Target, a four helix bundle protein from Polyangium: MAGDAAGVAEQIERKDSDLARQLRRAMHSVALNTAEGAGNVAGHKRQRYQSALGSACEVLACIQVAQAMRYIGGVDARVLERMDHVIATLGRLVYRRTS

Starting nanobody binder, numbered sequentially along the chain: QVQLVESGGGLVQAGGSLRLSCAASRRTDSIHVMAWFRQAPGKEREFVAKILWYGSLTTYGDSVKGRFTISRDNAEYLVYLQMDSLKPEDTAVYYCAASTSLLSFLSNYGFDYWGQGTQVTVSS

Modelled complex:
Amino acid sequence: MAGDAAGVAEQIERKDSDLARQLRRAMHSVALNTAEGAGNVAGHKRQRYQSALGSACEVLACIQVAQAMRYIGGVDARVLERMDHVIATLGRLVYRRTS
Amino acid sequence: QVQLVESGGGLVQAGGSLRLSCAASRRTDSIHVMAWFRQAPGKEREFVAKILWYGSLTTYGDSVKGRFTISRDNAEYLVYLQMDSLKPEDTAVYYCAASTSLLSFLSNYGFDYWGQGTQVTVSS
Repeated sequence: MAGDAAGVAEQIERKDSDLARQLRRAMHSVALNTAEGAGNVAGHKRQRYQSALGSACEVLACIQVAQAMRYIGGVDARVLERMDHVIATLGRLVYRRTS
Repeated sequence: QVQLVESGGGLVQAGGSLRLSCAASRRTDSIHVMAWFRQAPGKEREFVAKILWYGSLTTYGDSVKGRFTISRDNAEYLVYLQMDSLKPEDTAVYYCAASTSLLSFLSNYGFDYWGQGTQVTVSS
């Protein structure tokens, strides 16, 4: 996530450094909270994955703003595929149906 | 394959409210984005609202922002469109749509699954 989206942040930086900073912070938060969830005891794992999912949504929101402001034309398909995977994985961990 | 069924359409007076529902099939684990679109007679299909299936991020079309609210119930496989302060211009067939790709959240394209639509008519 963080390394994959770095190019998007660089494109945004030229137009809006605050938005680029927000995007970079969100990307780092996804990685950090995902790693913390994997290493935590069961009672705290879901909270960390929820935080990671929220940060992933913030990455999307930053990209959406950047597109609306025409700072970028689009997003590399590989970045989108990795975001699809991360969000689906985190979503299944957070919204998993258990008896 | 995902199946989508809309309900809640009908006739309402201007200034009124309606809530549309969209029931998604139980095979929704591949869905990333759910959306509502509408099409008035003689016009092209128009984006209304969309929501991430996993998360709370939403986006609205300019013509409905502040009046309509999209929400979801993952446990019941439902998506809602609450429509308040309705205007005659909101008269259209409303479609529920779904996508397996985040591209559809970043654009209004790539929705692979569509319901049959439900008519909303707003009288003056």

All structures and binding outcomes described here were computed rather than measured.

## Design 1

Here is what L57P did to the starting binder: it sharply lowered predicted affinity. The CDR2 leucine had rested against target L60 and A61, and with proline no reliable pose emerged. Proline may have both shortened that hydrophobic reach and strained the backbone.

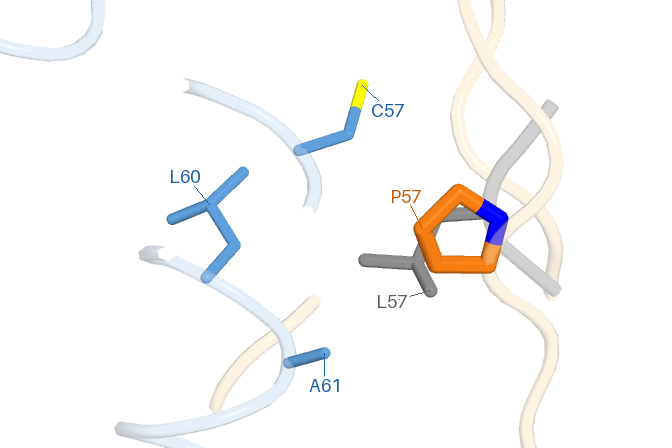
L57P near target C57, L60 and A61, with the old side chain gray, the new one orange and target residues blue. The close-ups each come from a single predicted structure, whose polar contacts are dashed; the discussion ignores those that don't recur across predictions.

## Design 2

L106F, in CDR3, was probably a neutral change for predicted binding. Phenylalanine kept leucine's contacts with target L60, I63 and Q64 and also reached Q67, V75 and L80. Elsewhere, contacts shifted, and binder R72 lost its hydrogen bond to target Y95. Gains and losses may have canceled, and the starting binder remained the running best.

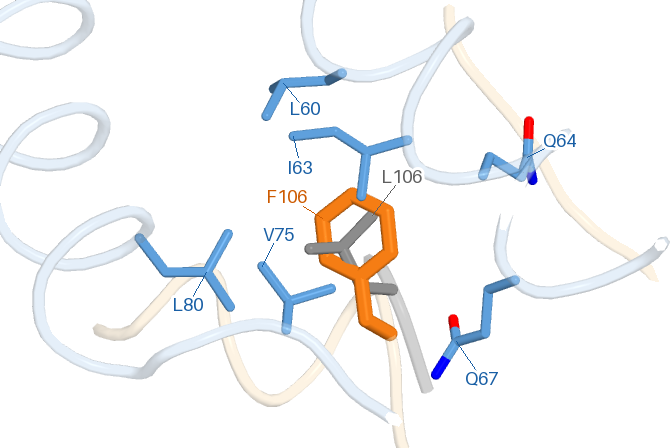
L106F with target L60, I63, Q64, Q67, V75 and L80.

## Design 3

Following S56P, the modelled complex was more stable. The CDR2 serine had made no lasting contact, whereas proline settled against target C57. Its ring plausibly supplied nonpolar surface while stiffening the loop. This became the running best.

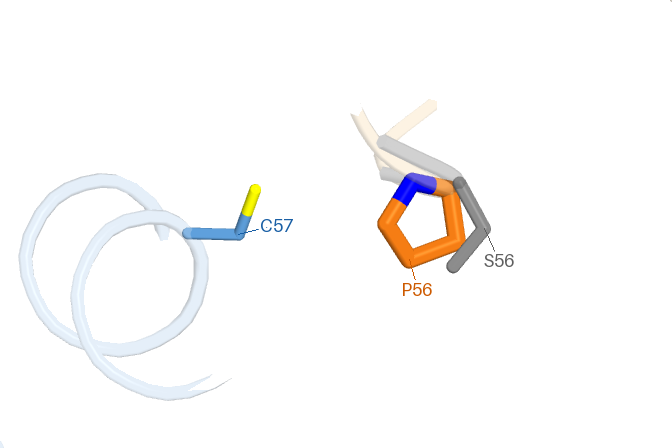
S56P beside target C57.

## Design 4

S101G made the binder less potent than the running best in the predictions and was dropped. Both residues only grazed target D84 from CDR3, but binder H32 shifted its hydrogen bond from D84's backbone to its side chain and lost touch with target I87. Glycine's flexibility may have unsettled this area.

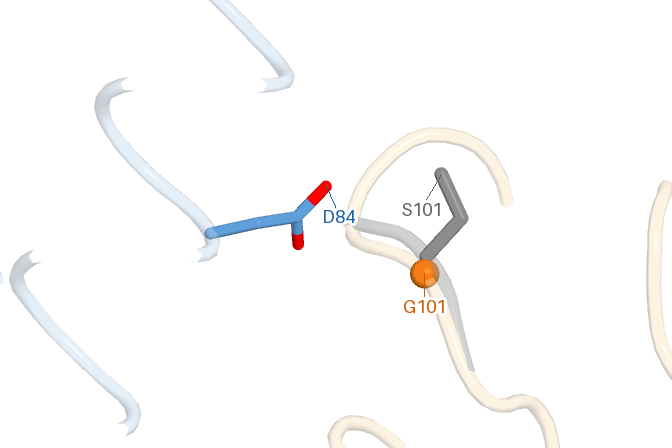
S101G beside target D84.

## Design 5

Y54H/T100R greatly lowered predicted affinity, leaving no trustworthy pose. In CDR2, Y54 had lain across target A88, G91 and Y95, while T100 in CDR3 only brushed target D84. Smaller, more polar histidine may have covered the tyrosine's patch poorly, though the pair could not separate the two effects.

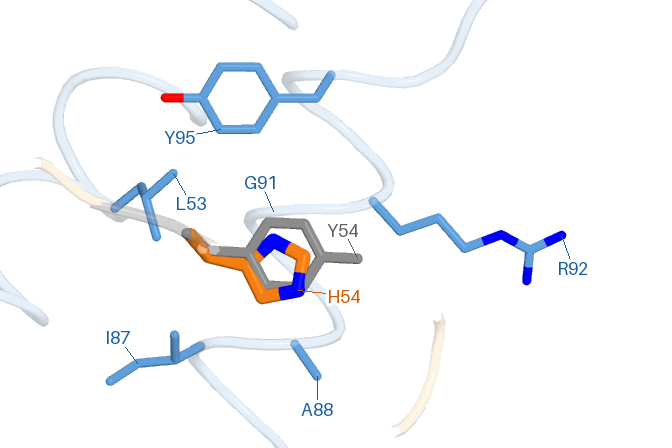
Y54H with target residues including A88, G91 and Y95.

## Design 6

T59F was probably a far worse binder, according to the predictions. The CDR2 threonine had hydrogen-bonded to target Q64, whereas phenylalanine merely leaned against it. A bulky ring with no hydroxyl was apparently a poor partner for that amide.

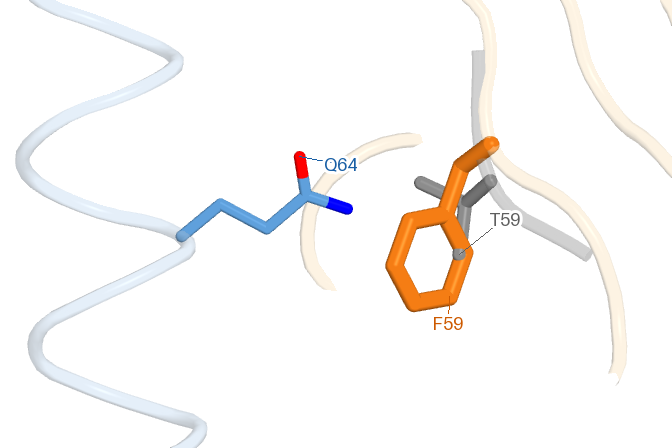
T59F beside target Q64.

## Design 7

Following L57F/L106M, the complex was predicted to be much less stable, and no convincing pose was found. Binder L57 had contacted target C57, L60 and A61, and binder L106 had contacted L60, I63 and Q64. Both replacements were hydrophobic, so shape was the likelier problem, at either site or both.

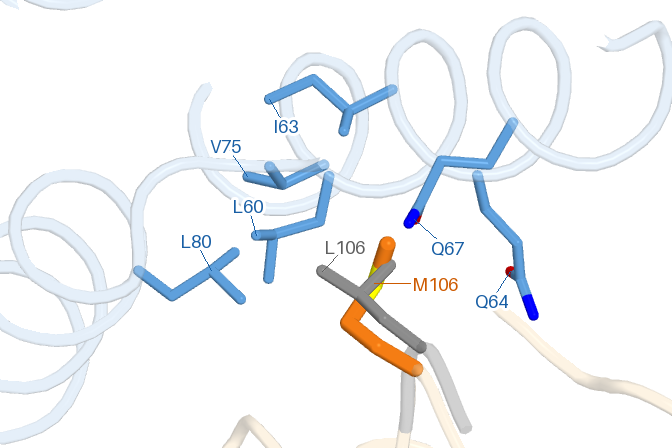
L106M with target residues including L60, I63 and Q64.

## Design 8

H32N/L57I rendered the binder less potent in the predictions. In CDR1, asparagine kept histidine's hydrogen bond to the backbone of target D84 and added one to its side chain, but gave up packing on D84, I87 and A88. Isoleucine retained target C57 and A61 but lost L60. The extra hydrogen bond apparently could not repay the lost packing.

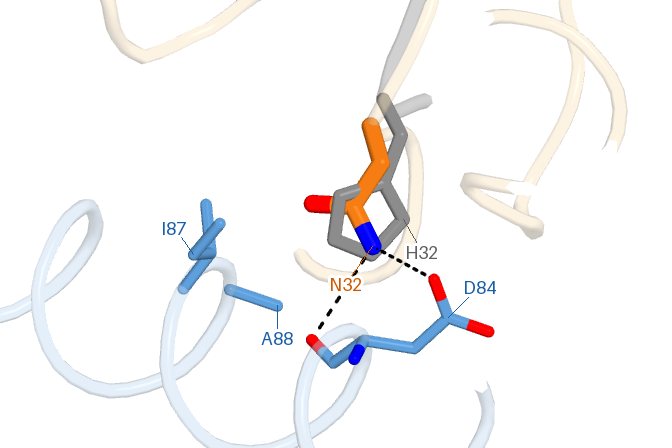
H32N with target D84, I87 and A88.

## Design 9

Here is what S30Q/Y54K did: it cut predicted affinity severely, with no dependable pose. S30, in CDR1, had only skimmed target R92. Lysine replaced the ring covering target A88, G91 and Y95 with a flexible positive chain near R92, making it the likelier, though unproven, cause.

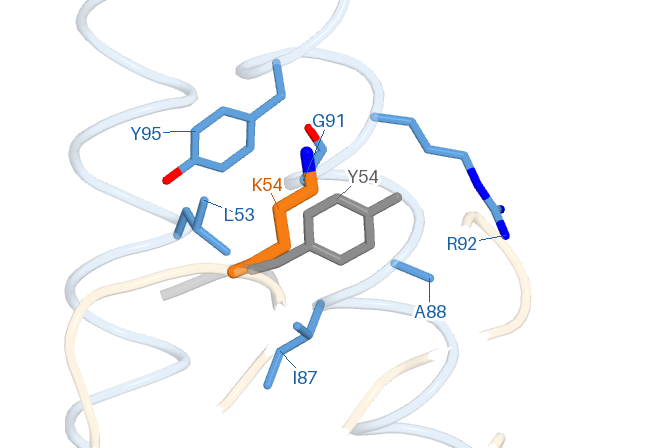
Y54K laid onto the earlier design's pose, with target residues including A88, G91, R92 and Y95.

## Design 10

L103R was probably a better binder, by prediction, and became the running best, retaining S56P. The CDR3 leucine had packed against target L80, which arginine scarcely reached, while binder Y54 picked up target I87. These contacts did not clearly explain the gain.

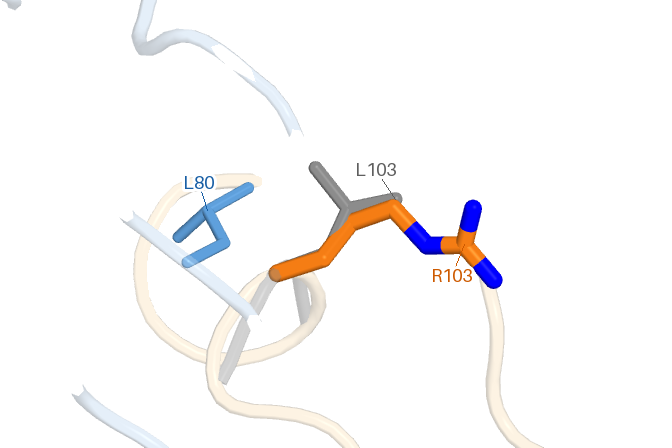
L103R beside target L80.

## Design 11

Following S99A/T100R, the computed complex was more stable, and both CDR3 mutations joined the running best. Position 99 still had no steady contact, and position 100 still only grazed target D84, but binder R103 now packed against target L80. The pair may have adjusted the loop's shape. Arginine's acceptance here also pointed toward Y54H as the trouble in design 5.

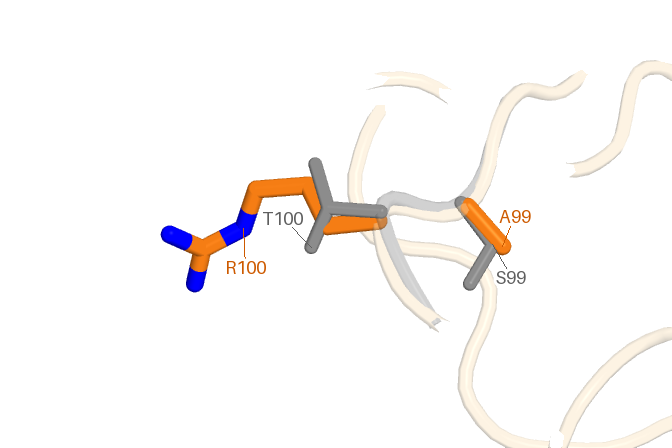
S99A/T100R, with no target residue close enough to be drawn.

## Design 12

Y54F/S101Y left the binder far less potent than the running best in the predictions. Phenylalanine kept tyrosine's contacts and added target L53 and I87. Binder S101, which by now hydrogen-bonded to target D84, traded that bond for packing, and binder R103 slipped off target L80. This suggested crowding at position 101, although the missing hydroxyl at 54 could also have mattered.

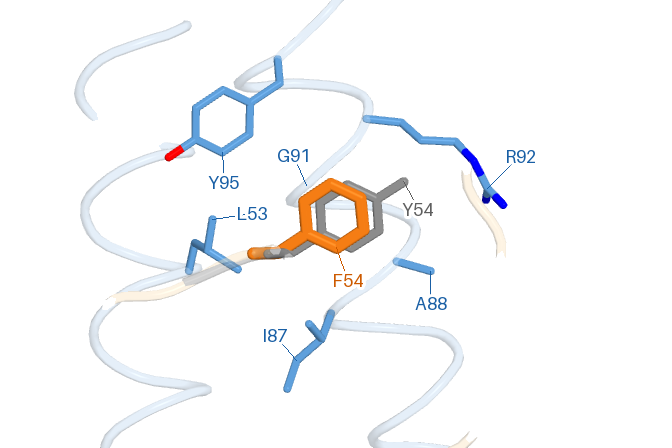
Y54F with target L53, I87, A88, G91, R92 and Y95.

## Design 13

G55V lowered predicted affinity. The CDR2 glycine had barely met target C57 and Y95, whereas valine packed against target L53 and C57. However, binder L52 lost target L60, and framework residues R72 and N74 lost their contacts with target Y95. The branched side chain may have wedged the loop out of position.

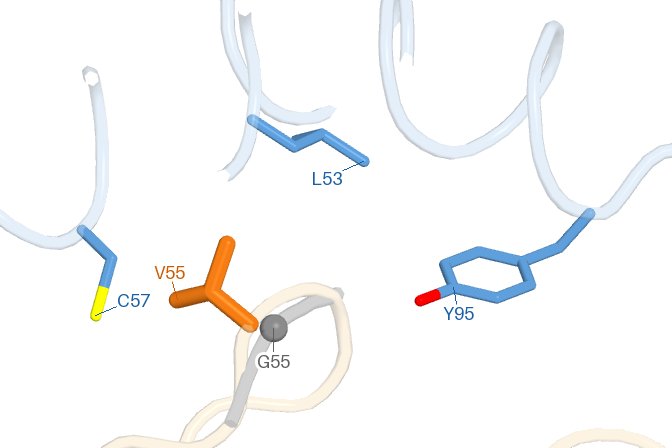
G55V with target L53, C57 and Y95.

## Design 14

L102W/F105R was probably a much worse binder, and the prediction gave no credible pose. In CDR3, L102 had nestled against target M83, D84 and I87, with a backbone hydrogen bond to D84, while F105 covered target L60 and Q64. Tryptophan's bulk or arginine's charge could each have disrupted this largely hydrophobic fit.

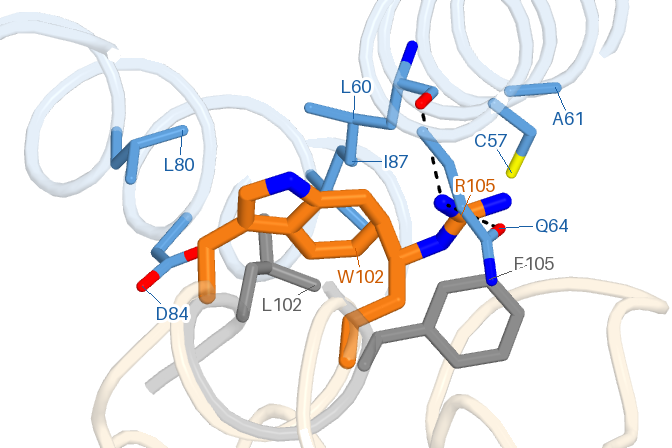
L102W/F105R with target residues including L60, Q64, D84 and I87.

## Design 15

Following F105L, the modelled complex was less stable. Leucine still touched target L60 and Q64 and gained a backbone hydrogen bond to Q64. Yet binder T59 and S101 lost their hydrogen bonds to target Q64 and D84, respectively, and binder L102 lost target I87. The larger ring seemed to hold its neighbors in place.

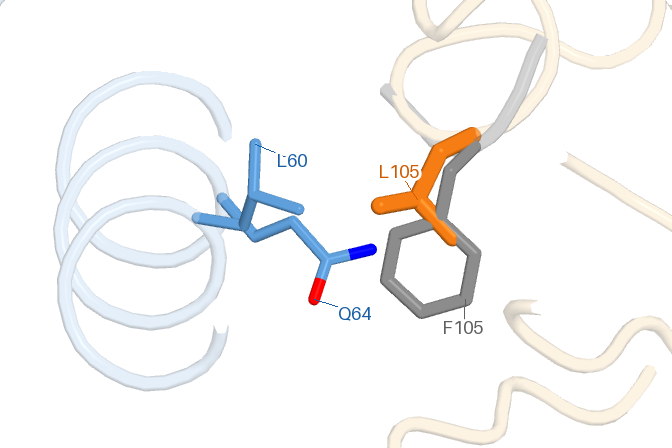
F105L with target L60 and Q64.

## Design 16

P56D/L106W made the binder much less potent in the predictions, with no reliable pose. Aspartate put a charge where proline had met target C57. Tryptophan may have overfilled the space by target L60, I63 and Q64 that had accepted phenylalanine. Either could have been responsible.

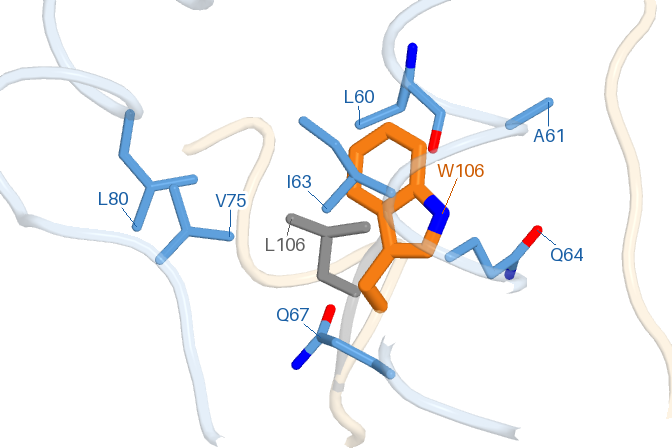
L106W laid onto the earlier design's pose, with target residues including L60, I63 and Q64.

## Design 17

Here is what Y54N/F105H did: it steeply reduced predicted affinity, and no pose could be trusted. Smaller, polar residues replaced the rings covering target A88, G91 and Y95 on one side and L60 and Q64 on the other, probably weakening one or both hydrophobic anchors.

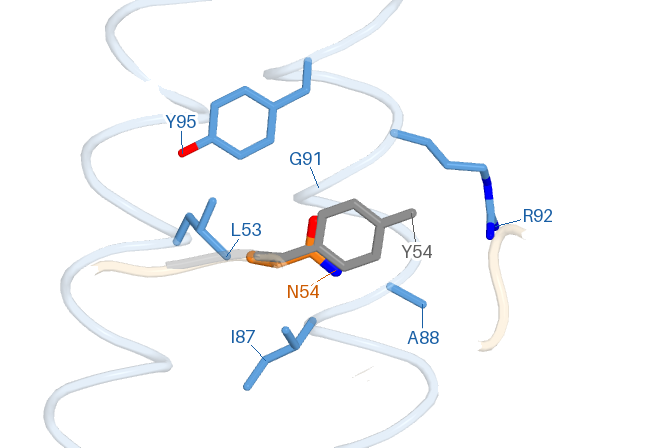
Y54N with target residues including A88, G91 and Y95.

## What the predictions favor

The best overall was design 11, carrying S56P/S99A/T100R/L103R, with a confidently modelled interface and far better predicted binding than the start.

Final sequence: QVQLVESGGGLVQAGGSLRLSCAASRRTDSIHVMAWFRQAPGKEREFVAKILWYGPLTTYGDSVKGRFTISRDNAEYLVYLQMDSLKPEDTAVYYCAAARSLRSFLSNYGFDYWGQGTQVTVSS

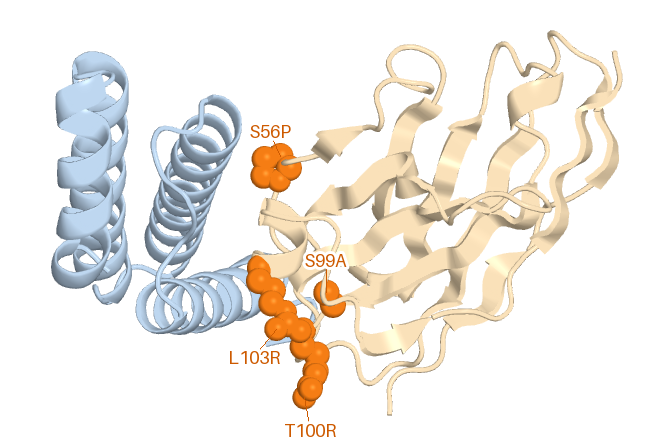
The final complex, with the target pale blue, the binder pale orange and side chains that differ from the start as orange spheres.

The predictions favor closely fitted hydrophobic side chains along the target's helices. Around target C57, L60, A61, I63 and Q64, that means binder L52, P56, L57, F105 and L106, with phenylalanine also tolerated at 106. Across target M83, D84, I87, A88, G91 and Y95, it means binder L102, H32 and Y54. Every design replacing Y54 fared far worse, though each carried a second mutation.

They also favor polar partners around this packing: binder T59 for target Q64, binder S101 and H32 and the L102 backbone for target D84, and binder R72 for target Y95. Arginine suits binder position 103 and, at least alongside A99, position 100.

The predictions argue against proline at binder position 57, glycine at 101, added bulk at 55 or 59, and shrinking F105. Less certainly, they disfavor tyrosine at 101, tryptophan at 102 or 106, and charged or small polar residues in place of the aromatic anchors. Extra contacts are worth little when they displace existing ones.